# Designing a minibinder for a DUF4325 domain-containing protein

The target is a DUF4325 domain-containing protein from the Bacteroidota/Chlorobiota group.

Target sequence: MNNTIINLEEYRTPSAKVFSGRPRGKEVREKSGIDELENKFDKIEIIIPDDIYAINPSFLEEFLLNIVTKLKEDDFYKRIKFTTHGEYEIEEDLHEAVSRILKKYNALA

Starting binder: MKEELKKKLIKLDGPNQAKEIAEILKQLKEPDPEILEIALEMLKNADREYGIVPDEEYDKLIAKIEELLAEIEQ

Predicted starting complex, target first:
Amino acid sequence: MNNTIINLEEYRTPSAKVFSGRPRGKEVREKSGIDELENKFDKIEIIIPDDIYAINPSFLEEFLLNIVTKLKEDDFYKRIKFTTHGEYEIEEDLHEAVSRILKKYNALA
Amino acid sequence: MKEELKKKLIKLDGPNQAKEIAEILKQLKEPDPEILEIALEMLKNADREYGIVPDEEYDKLIAKIEELLAEIEQ
């Protein structure tokens, strides 16, 4: 089993309690190398810092844009796992972001 | 109260985000450094090309928040 980890703490504005904004999502996508890691590894675990209050859908949309477009919904959820140690629950925001990405992809067809 | 405003703030993600942040900050009786830091992070990372709020409004709001934070830290 060929797994890797992306620790979002490494890309966090010091002391910030939120990940927000499309420009920031694009920056973290590029710095983390998530698109390249998807090619090399079967699964990616993304660790959320335990004191984060939120990761908003706009951030997630840009962060995950390429891998969601490539893998589509089912394979994305099979291979990409978010791990939270804190009280923030990402599921609603993640589903919204994935939905936005796939809606944009289909609308351009 | 403060906790309700914080919960509302962290959920803001739409094209009117800057205006909605400003409205939340107006509801605070006193400047709160935790809420101000969250708002500042969100405004600094906002996609201004997507939103309907002019750049000048972002810059004014950011400057005001930074001023308030500097006063609190004294």

Every structure and binding outcome here is a computed prediction, with nothing measured experimentally.

## Design 1: p.Glu41Ser, p.Met42Tyr, p.Asp47Glu

Q: In binder helix 3, Glu41 hydrogen-bonds to target Thr13 and touches Ala16 and Val18, while Met42 grazes target Val18 and Ser20. Loop residue Asp47 rests against target Arg22 and Pro23. What happens with serine, tyrosine and glutamate, respectively?

A: The design ranks far worse and cannot be placed reliably, so no individual substitution can be blamed. The starting binder remains the template, the best design so far.

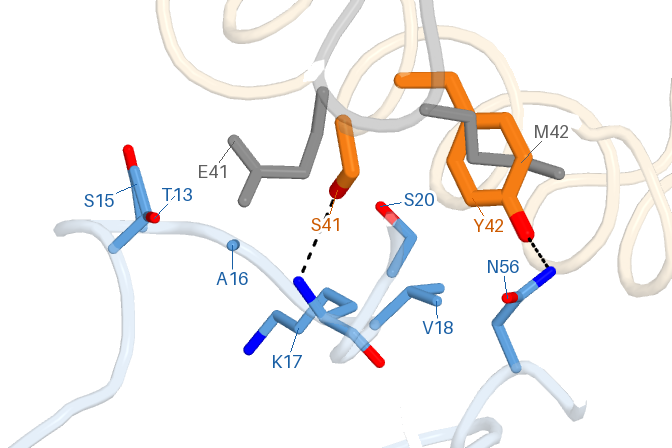
Substitutions p.Glu41Ser and p.Met42Tyr, with old side chains gray, new ones orange, and target residues including Thr13, Val18 and Ser20 blue. Here and below, any dashes link polar atoms that lie close in one sampled model; some don't hold up in repeat predictions, and the text doesn't count them.

## Design 2: p.Asp13Glu, p.Glu34Trp, p.Met42Val

Q: The binder's loop residue Asp13 hydrogen-bonds to target Asn56 and Ser58 and pairs with Arg100. In helix 3, Glu34 hydrogen-bonds to target Tyr53, and Met42 skims the surface. How do glutamate, tryptophan and valine fare?

A: Predicted affinity decreases sharply, leaving no dependable binding mode. Glutamate may be too long for Asp13's polar network, though bulky tryptophan could also be responsible.

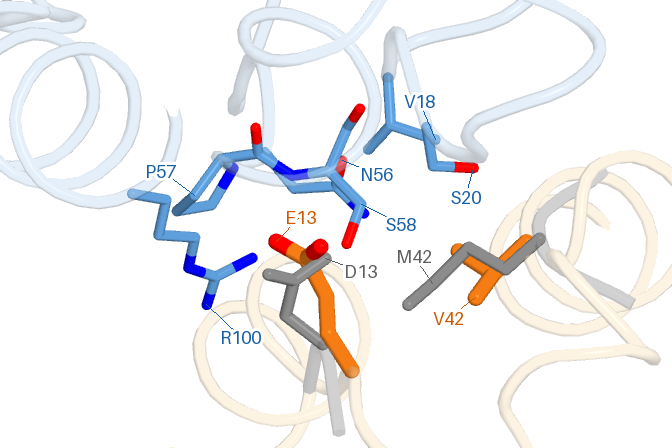
Substitutions p.Asp13Glu and p.Met42Val, overlaid on the template's pose, with target Val18, Asn56, Ser58 and Arg100.

## Design 3: p.Lys6Leu, p.Asn16Asp, p.Tyr50Arg

Q: Binder Lys6, in helix 1, lies against target Tyr53. Asn16, in helix 2, has no lasting partner, and loop residue Tyr50 leans on target Arg22. What do leucine, aspartate and arginine bring?

A: This design ranks better and becomes the template. Leu6 keeps the Tyr53 contact, and binder Ile38 gains target Lys17. Arg50 touches Arg22 despite their shared positive charge. Nonpolar leucine plausibly suits the aromatic ring, but its contribution is not isolated.

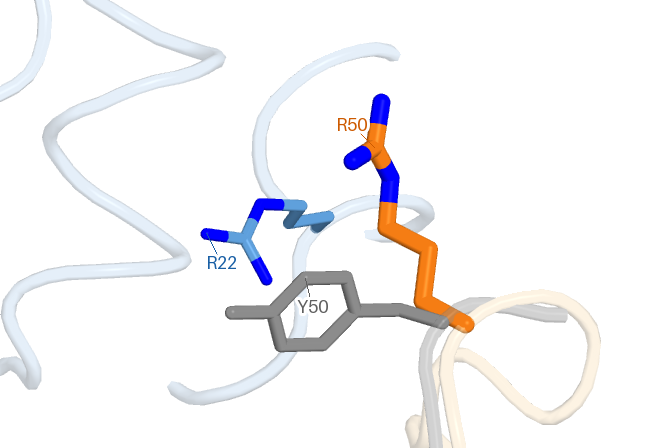
Substitution p.Tyr50Arg beside target Arg22.

## Design 4: p.Pro33Lys

Q: Binder Pro33, in helix 3, makes no sustained contact with the target. Does a flexible, charged lysine matter here?

A: The ranking is about the same, and proline stays. Lysine finds no partner either, which probably explains the indifference.

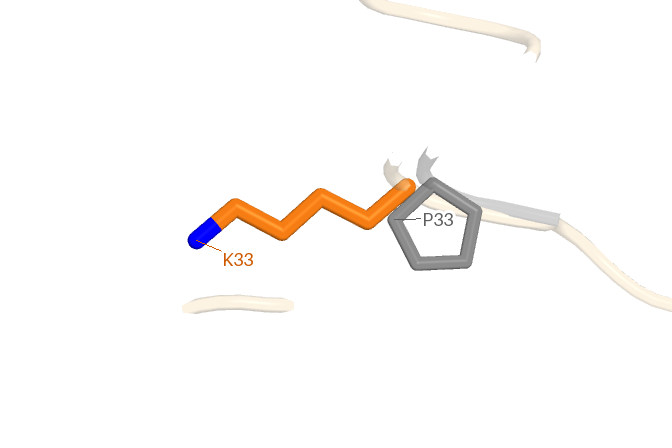
Substitution p.Pro33Lys, with no target residue near enough to draw.

## Design 5: p.Glu34Lys, p.Asn45His, p.Arg50Asp

Q: Binder Glu34 hydrogen-bonds to target Tyr53, Asn45 in helix 3 touches target Arg24, and Arg50 meets target Arg22. What follows from reversing both charges and putting histidine at 45?

A: Predicted affinity decreases. Lys34 touches Tyr53 without the hydrogen bond, His45 stays against Arg24, and binder Ile10 loses target Val18. Asp50 makes no lasting contact, perhaps being too short to exploit Arg22's opposite charge.

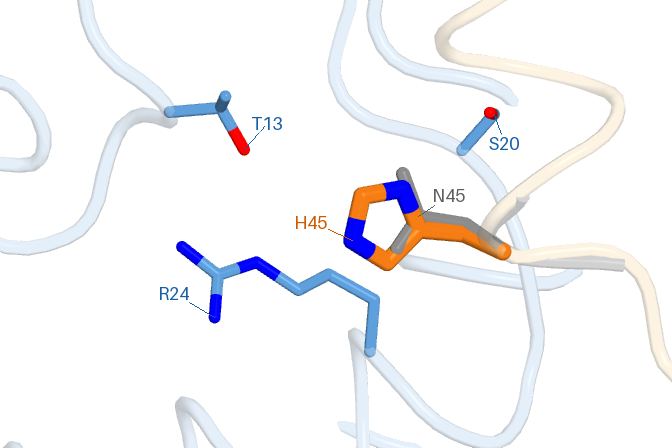
Substitution p.Asn45His with target Thr13, Ser20 and Arg24.

## Design 6: p.Met42Val

Q: Binder Met42 only brushes target Val18 and Ser20. What does the shorter, branched valine do on its own?

A: Predicted affinity is essentially unchanged, so the template stands. Valine brushes the same residues, and binder Glu41 regains target Val18. This suggests that design 2 suffered mainly from its other substitutions.

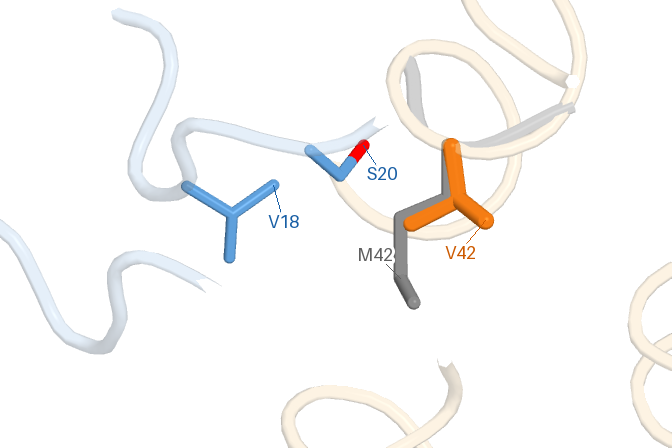
Substitution p.Met42Val with target Val18 and Ser20.

## Design 7: p.Leu12Ser

Q: Leu12, in the binder loop beside Asp13, makes glancing contact with target Asn56. What if it becomes a small, polar serine?

A: Predicted affinity increases, and Ser12 enters the template. It still only grazes Asn56, while Asp13 loses its contact with target Pro57. The contacts do not explain the gain; serine may suit the loop's shape or exposure.

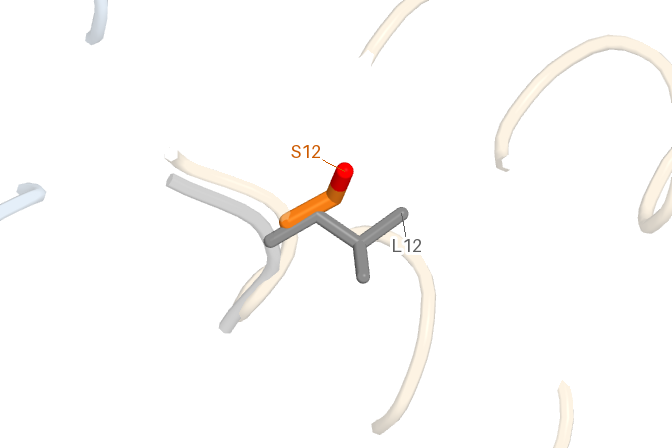
Substitution p.Leu12Ser, with no target residue within drawing range.

## Design 8: p.Gln17Val

Q: Gln17, in binder helix 2, has no regular partner on the target. How does valine compare?

A: It ranks worse. Val17 also lacks a partner, but binder Asp13 loses its packing against target Asn56 and its backbone hydrogen bond to Ser58, and binder Asp47 leaves target Arg22. Valine is a poor helix former and may disturb the neighbouring loop.

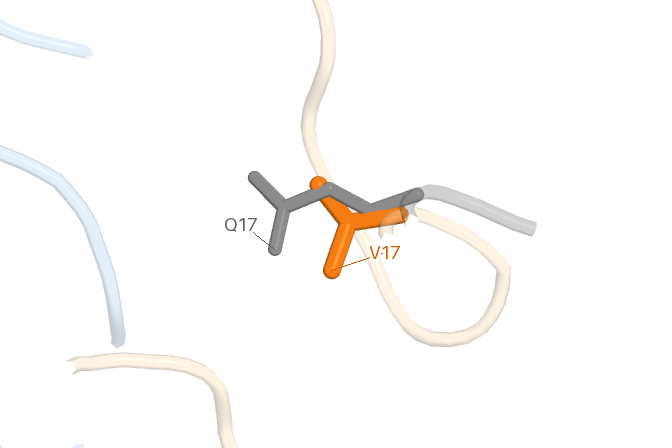
Substitution p.Gln17Val, with no target residue close enough to show.

## Design 9: p.Met42Ile, p.Arg50Tyr, p.Ile52Pro

Q: In this template, Met42 sits against target Val18 and Arg50 against target Arg22, while loop residue Ile52 has no stable contact. Where do isoleucine, tyrosine and proline lead?

A: To a far worse rank. Ile42 and Tyr50 barely reach the target, and Pro52 stays unengaged. Binder Ile10 loses target Val18 and a backbone hydrogen bond to Asn56. Looser packing may be the cause, or proline may distort the loop.

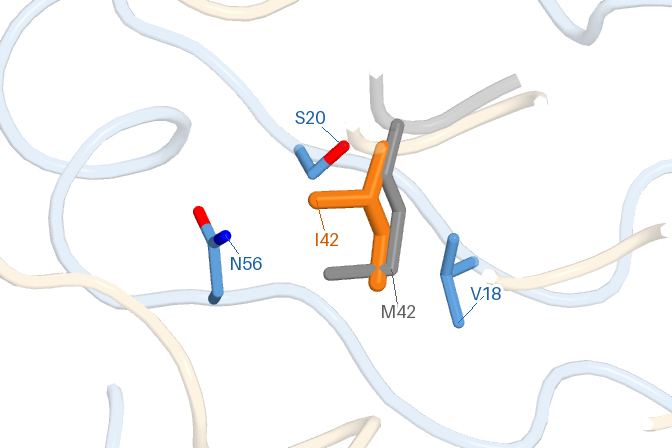
Substitution p.Met42Ile with target Val18, Ser20 and Asn56.

## Design 10: p.Asp47Met

Q: Binder Asp47 lies against target Arg22 and Pro23. What is the effect of a longer, uncharged methionine?

A: Predicted affinity decreases steeply, and no reliable complex emerges. This substitution acts alone, so position 47 matters. Aspartate may complement the positive Arg22 or hold the binder's loop in shape.

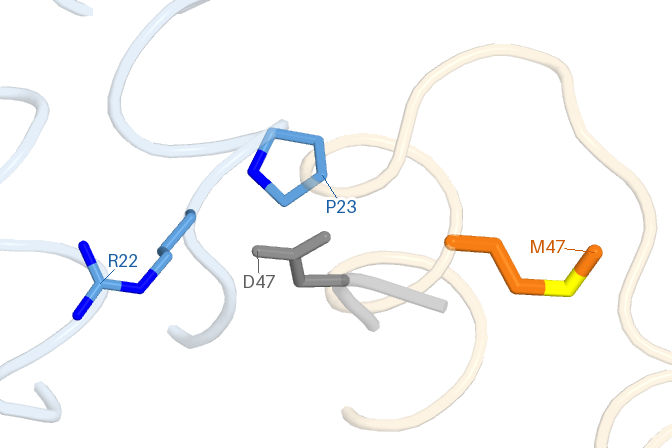
Substitution p.Asp47Met, overlaid on the template's pose, with target Arg22 and Pro23.

## Design 11: p.Leu6Phe, p.Ile10Leu, p.Ala46Met

Q: In binder helix 1, Leu6 touches target Tyr53, while Ile10 nestles among target Val18, Tyr53 and Ala54, its backbone bonded to Asn56. Loop residue Ala46 grazes target Pro23. How do phenylalanine, leucine and methionine compare?

A: The design ranks worse. Phe6 and Met46 keep their predecessors' contacts, but Leu10 loses Val18 and the Asn56 bond. Isoleucine's particular branching may fit this patch, although the accompanying substitutions leave that uncertain.

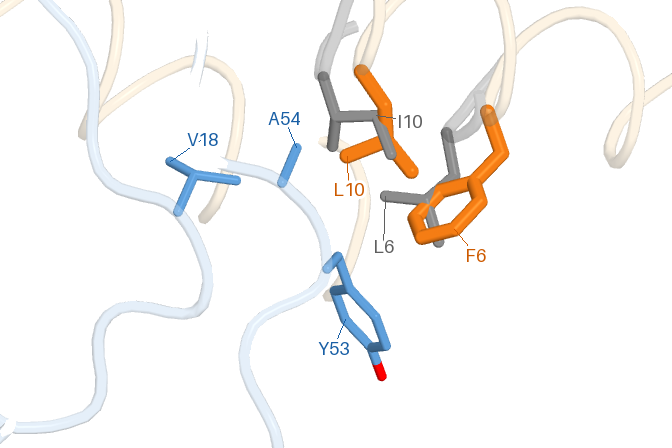
Substitutions p.Ile10Leu and p.Leu6Phe with target Val18, Tyr53 and Ala54.

## Design 12: p.Glu34Gln, p.Ala46Gln, p.Asp47Gly

Q: Binder Glu34 both touches and hydrogen-bonds to target Tyr53. Ala46 skims target Pro23, and Asp47 contacts target Arg22 and Pro23. What comes of two glutamines and a glycine?

A: A large decrease in predicted affinity. Gln34 keeps only the hydrogen bond, and Gln46 brushes target Gly21 and Pro23. Gly47 holds no contact, and binder Arg50 also leaves Arg22, suggesting that flexible glycine loosens the loop.

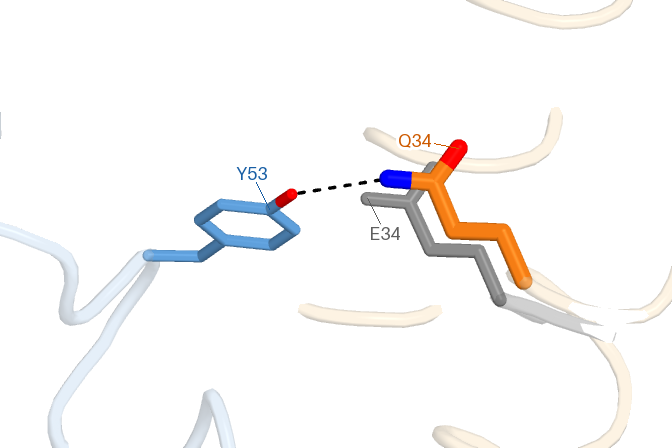
Substitution p.Glu34Gln beside target Tyr53.

## Design 13: p.Leu6Glu, p.Lys11Asn

Q: In the template's helix 1, Leu6 rests on target Tyr53, and Lys11 forms a salt bridge with target Asp93. What happens with glutamate and asparagine?

A: The design ranks far worse. Glu6 scarcely reaches Tyr53, the salt bridge disappears, and binder Ile10 loses target Val18 and Tyr53. A carboxylate probably fits poorly in this nonpolar cluster, though either substitution could contribute.

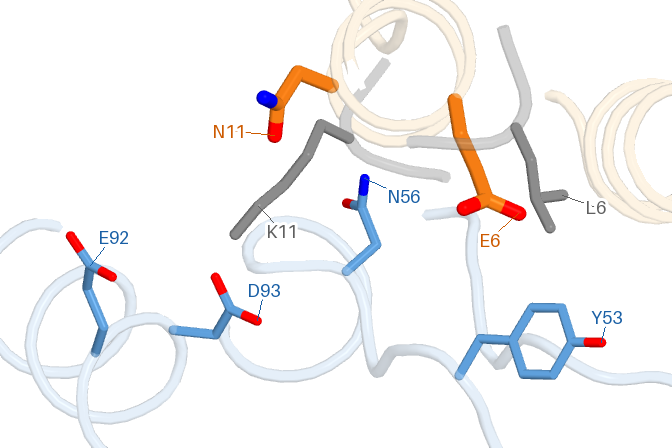
Substitutions p.Leu6Glu and p.Lys11Asn with target Tyr53, Asn56, Glu92 and Asp93.

## Design 14: p.Arg50Glu, p.Glu73Asn

Q: Binder Arg50 lies against the likewise positive target Arg22, while Glu73, in helix 4, has no persistent contact. How do glutamate at 50 and asparagine at 73 fare?

A: Predicted affinity increases, and both join the template. Glu50 touches Arg22 and forms a salt bridge with it, while Asn73 remains unengaged. Turning repulsion into attraction is the likely reason, with glutamate offering reach that aspartate may have lacked in design 5.

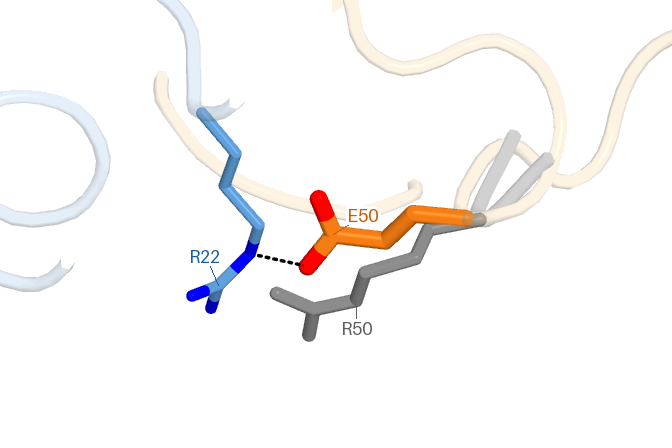
Substitution p.Arg50Glu beside target Arg22.

## Design 15: p.Asp13Asn, p.Glu34Phe, p.Asp47Leu

Q: Binder Asp13 bonds to target Ser58 and Arg100, Glu34 bonds to target Tyr53, and Asp47 touches target Pro23. What if these acids become asparagine, phenylalanine and leucine?

A: The result ranks far worse. Asn13 merely grazes Ser58, without the hydrogen bonds or salt bridge. Phe34 contacts target Lys17 and Tyr53 but has no hydrogen-bonding group, and Leu47 retains Pro23. Nonpolar contact apparently cannot replace the lost polar interactions.

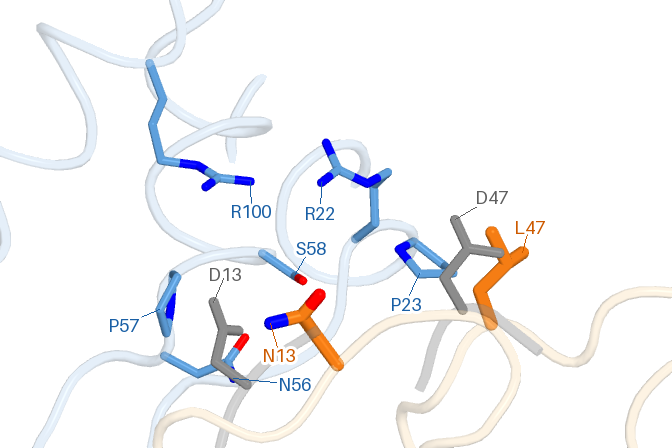
Substitutions p.Asp13Asn and p.Asp47Leu with target Arg22, Pro23, Ser58 and Arg100.

## Design 16: p.Leu6Lys, p.Glu50Tyr

Q: Binder Leu6 contacts target Tyr53, and Glu50 pairs with target Arg22. What does returning both to their starting residues do?

A: Predicted affinity decreases greatly. Lys6 still meets Tyr53, but Tyr50 hardly reaches Arg22, and binder Ile38 loses target Lys17. The missing salt bridge probably matters, and losing leucine may add to the cost.

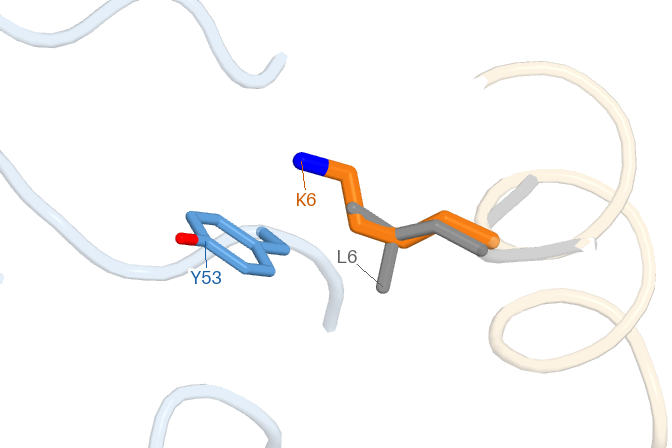
Substitution p.Leu6Lys beside target Tyr53.

## Design 17: p.Gln17Val

Q: Binder Gln17 now lightly touches target Asn56. How does valine behave in this template?

A: Again it ranks worse. Val17 has no lasting contact, and binder Asp13 loses target Pro57. The repeat suggests that glutamine helps position the Asp13 loop.

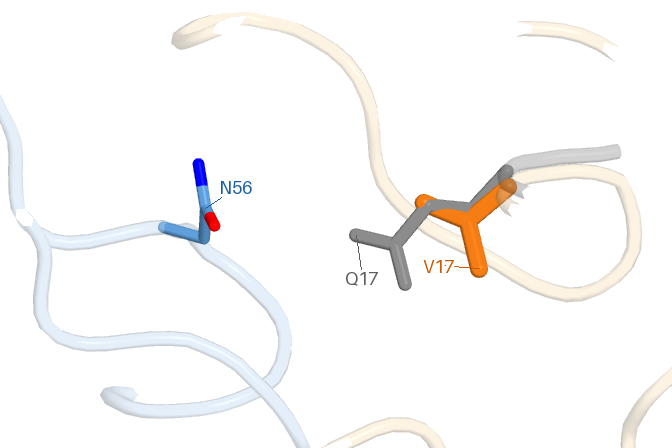
Substitution p.Gln17Val with target Asn56.

## Design 18: p.Lys11Ile

Q: Binder Lys11 makes a salt bridge with target Asp93. What follows when nonpolar isoleucine takes its place?

A: The rank hardly moves, and lysine stays. Ile11 loses the bridge and only skims target Asn56. That bridge seems dispensable, which points toward Glu6 as the main problem in design 13.

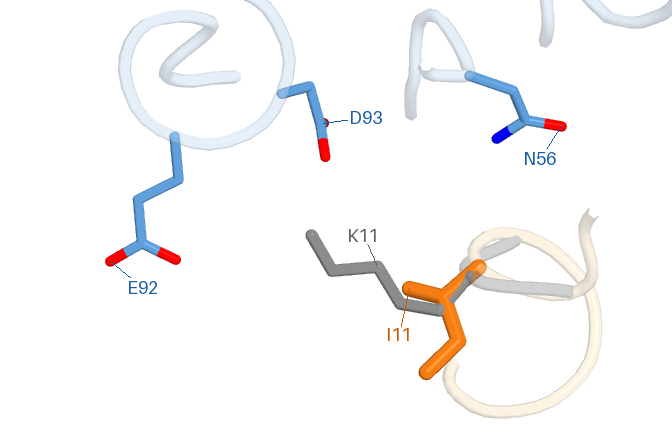
Substitution p.Lys11Ile with target Asn56, Glu92 and Asp93.

## Design 19: p.Leu6Phe, p.Glu41Tyr

Q: Binder Leu6 lies against target Tyr53, while Glu41 hydrogen-bonds to target Thr13 and touches Ala16. How do aromatic rings fare at both positions?

A: Predicted affinity decreases. Both rings preserve those contacts, and Tyr41 adds target Val18. However, binder Ile10 loses target Val18 and Ala54, and binder Ile38 loses target Lys17. The extra bulk may displace these neighbours.

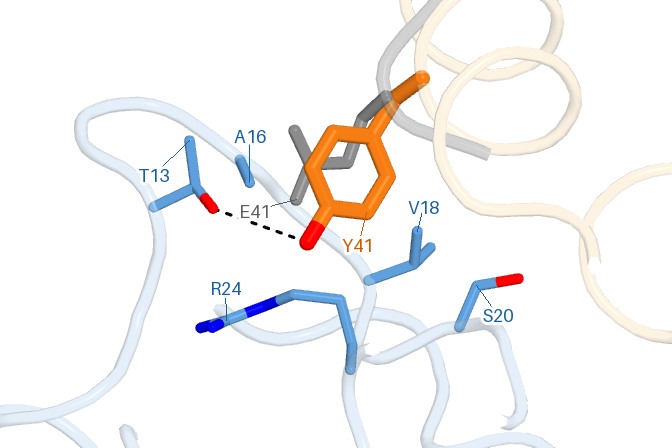
Substitution p.Glu41Tyr with target Thr13, Ala16, Val18, Ser20 and Arg24.

## What the predictions favor

Design 14 is the best overall and ranks far better than the start, with a confidently predicted interface. It carries p.Lys6Leu, p.Leu12Ser, p.Asn16Asp, p.Tyr50Glu and p.Glu73Asn.

Final binder: MKEELLKKLIKSDGPDQAKEIAEILKQLKEPDPEILEIALEMLKNADREEGIVPDEEYDKLIAKIEELLAEINQ

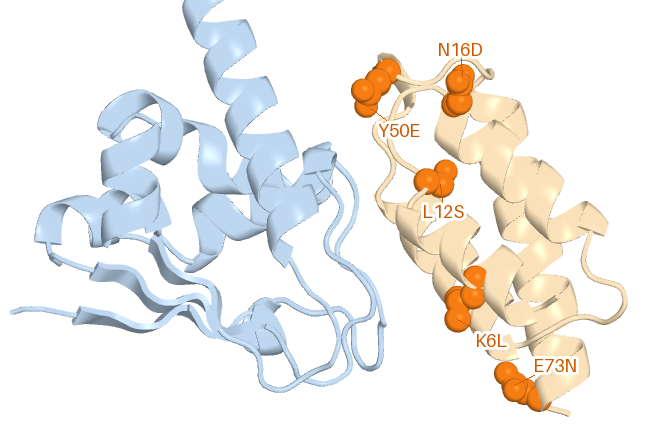
The final complex, with the target pale blue, the binder pale orange and side chains that differ from the start as orange spheres.

Around target Val18, Tyr53 and Ala54, the predictions favor aliphatic side chains: binder Leu6, Ile10 and Ile38, with methionine or valine at 42. Alongside them, binder Glu34 and Glu41 supply hydrogen bonds to target Tyr53 and Thr13, and binder Asn45 rests against target Arg24.

Near target Arg100 and Arg22, they favor acids of suitable length. Binder Asp13 engages target Ser58 and Arg100, binder Asp47 sits against target Pro23, and binder Glu50 reaches target Arg22. Serine at binder position 12 and glutamine at 17 are also preferred, probably for indirect reasons.

The clearest things to avoid in the binder are methionine at 47 and valine at 17, each of which decreases predicted affinity alone. Less certainly, because they come in combinations, the predictions disfavor charge or aromatic bulk at 6, tyrosine at 50, and replacement of Ile10, Asp13, Glu34 or Glu41.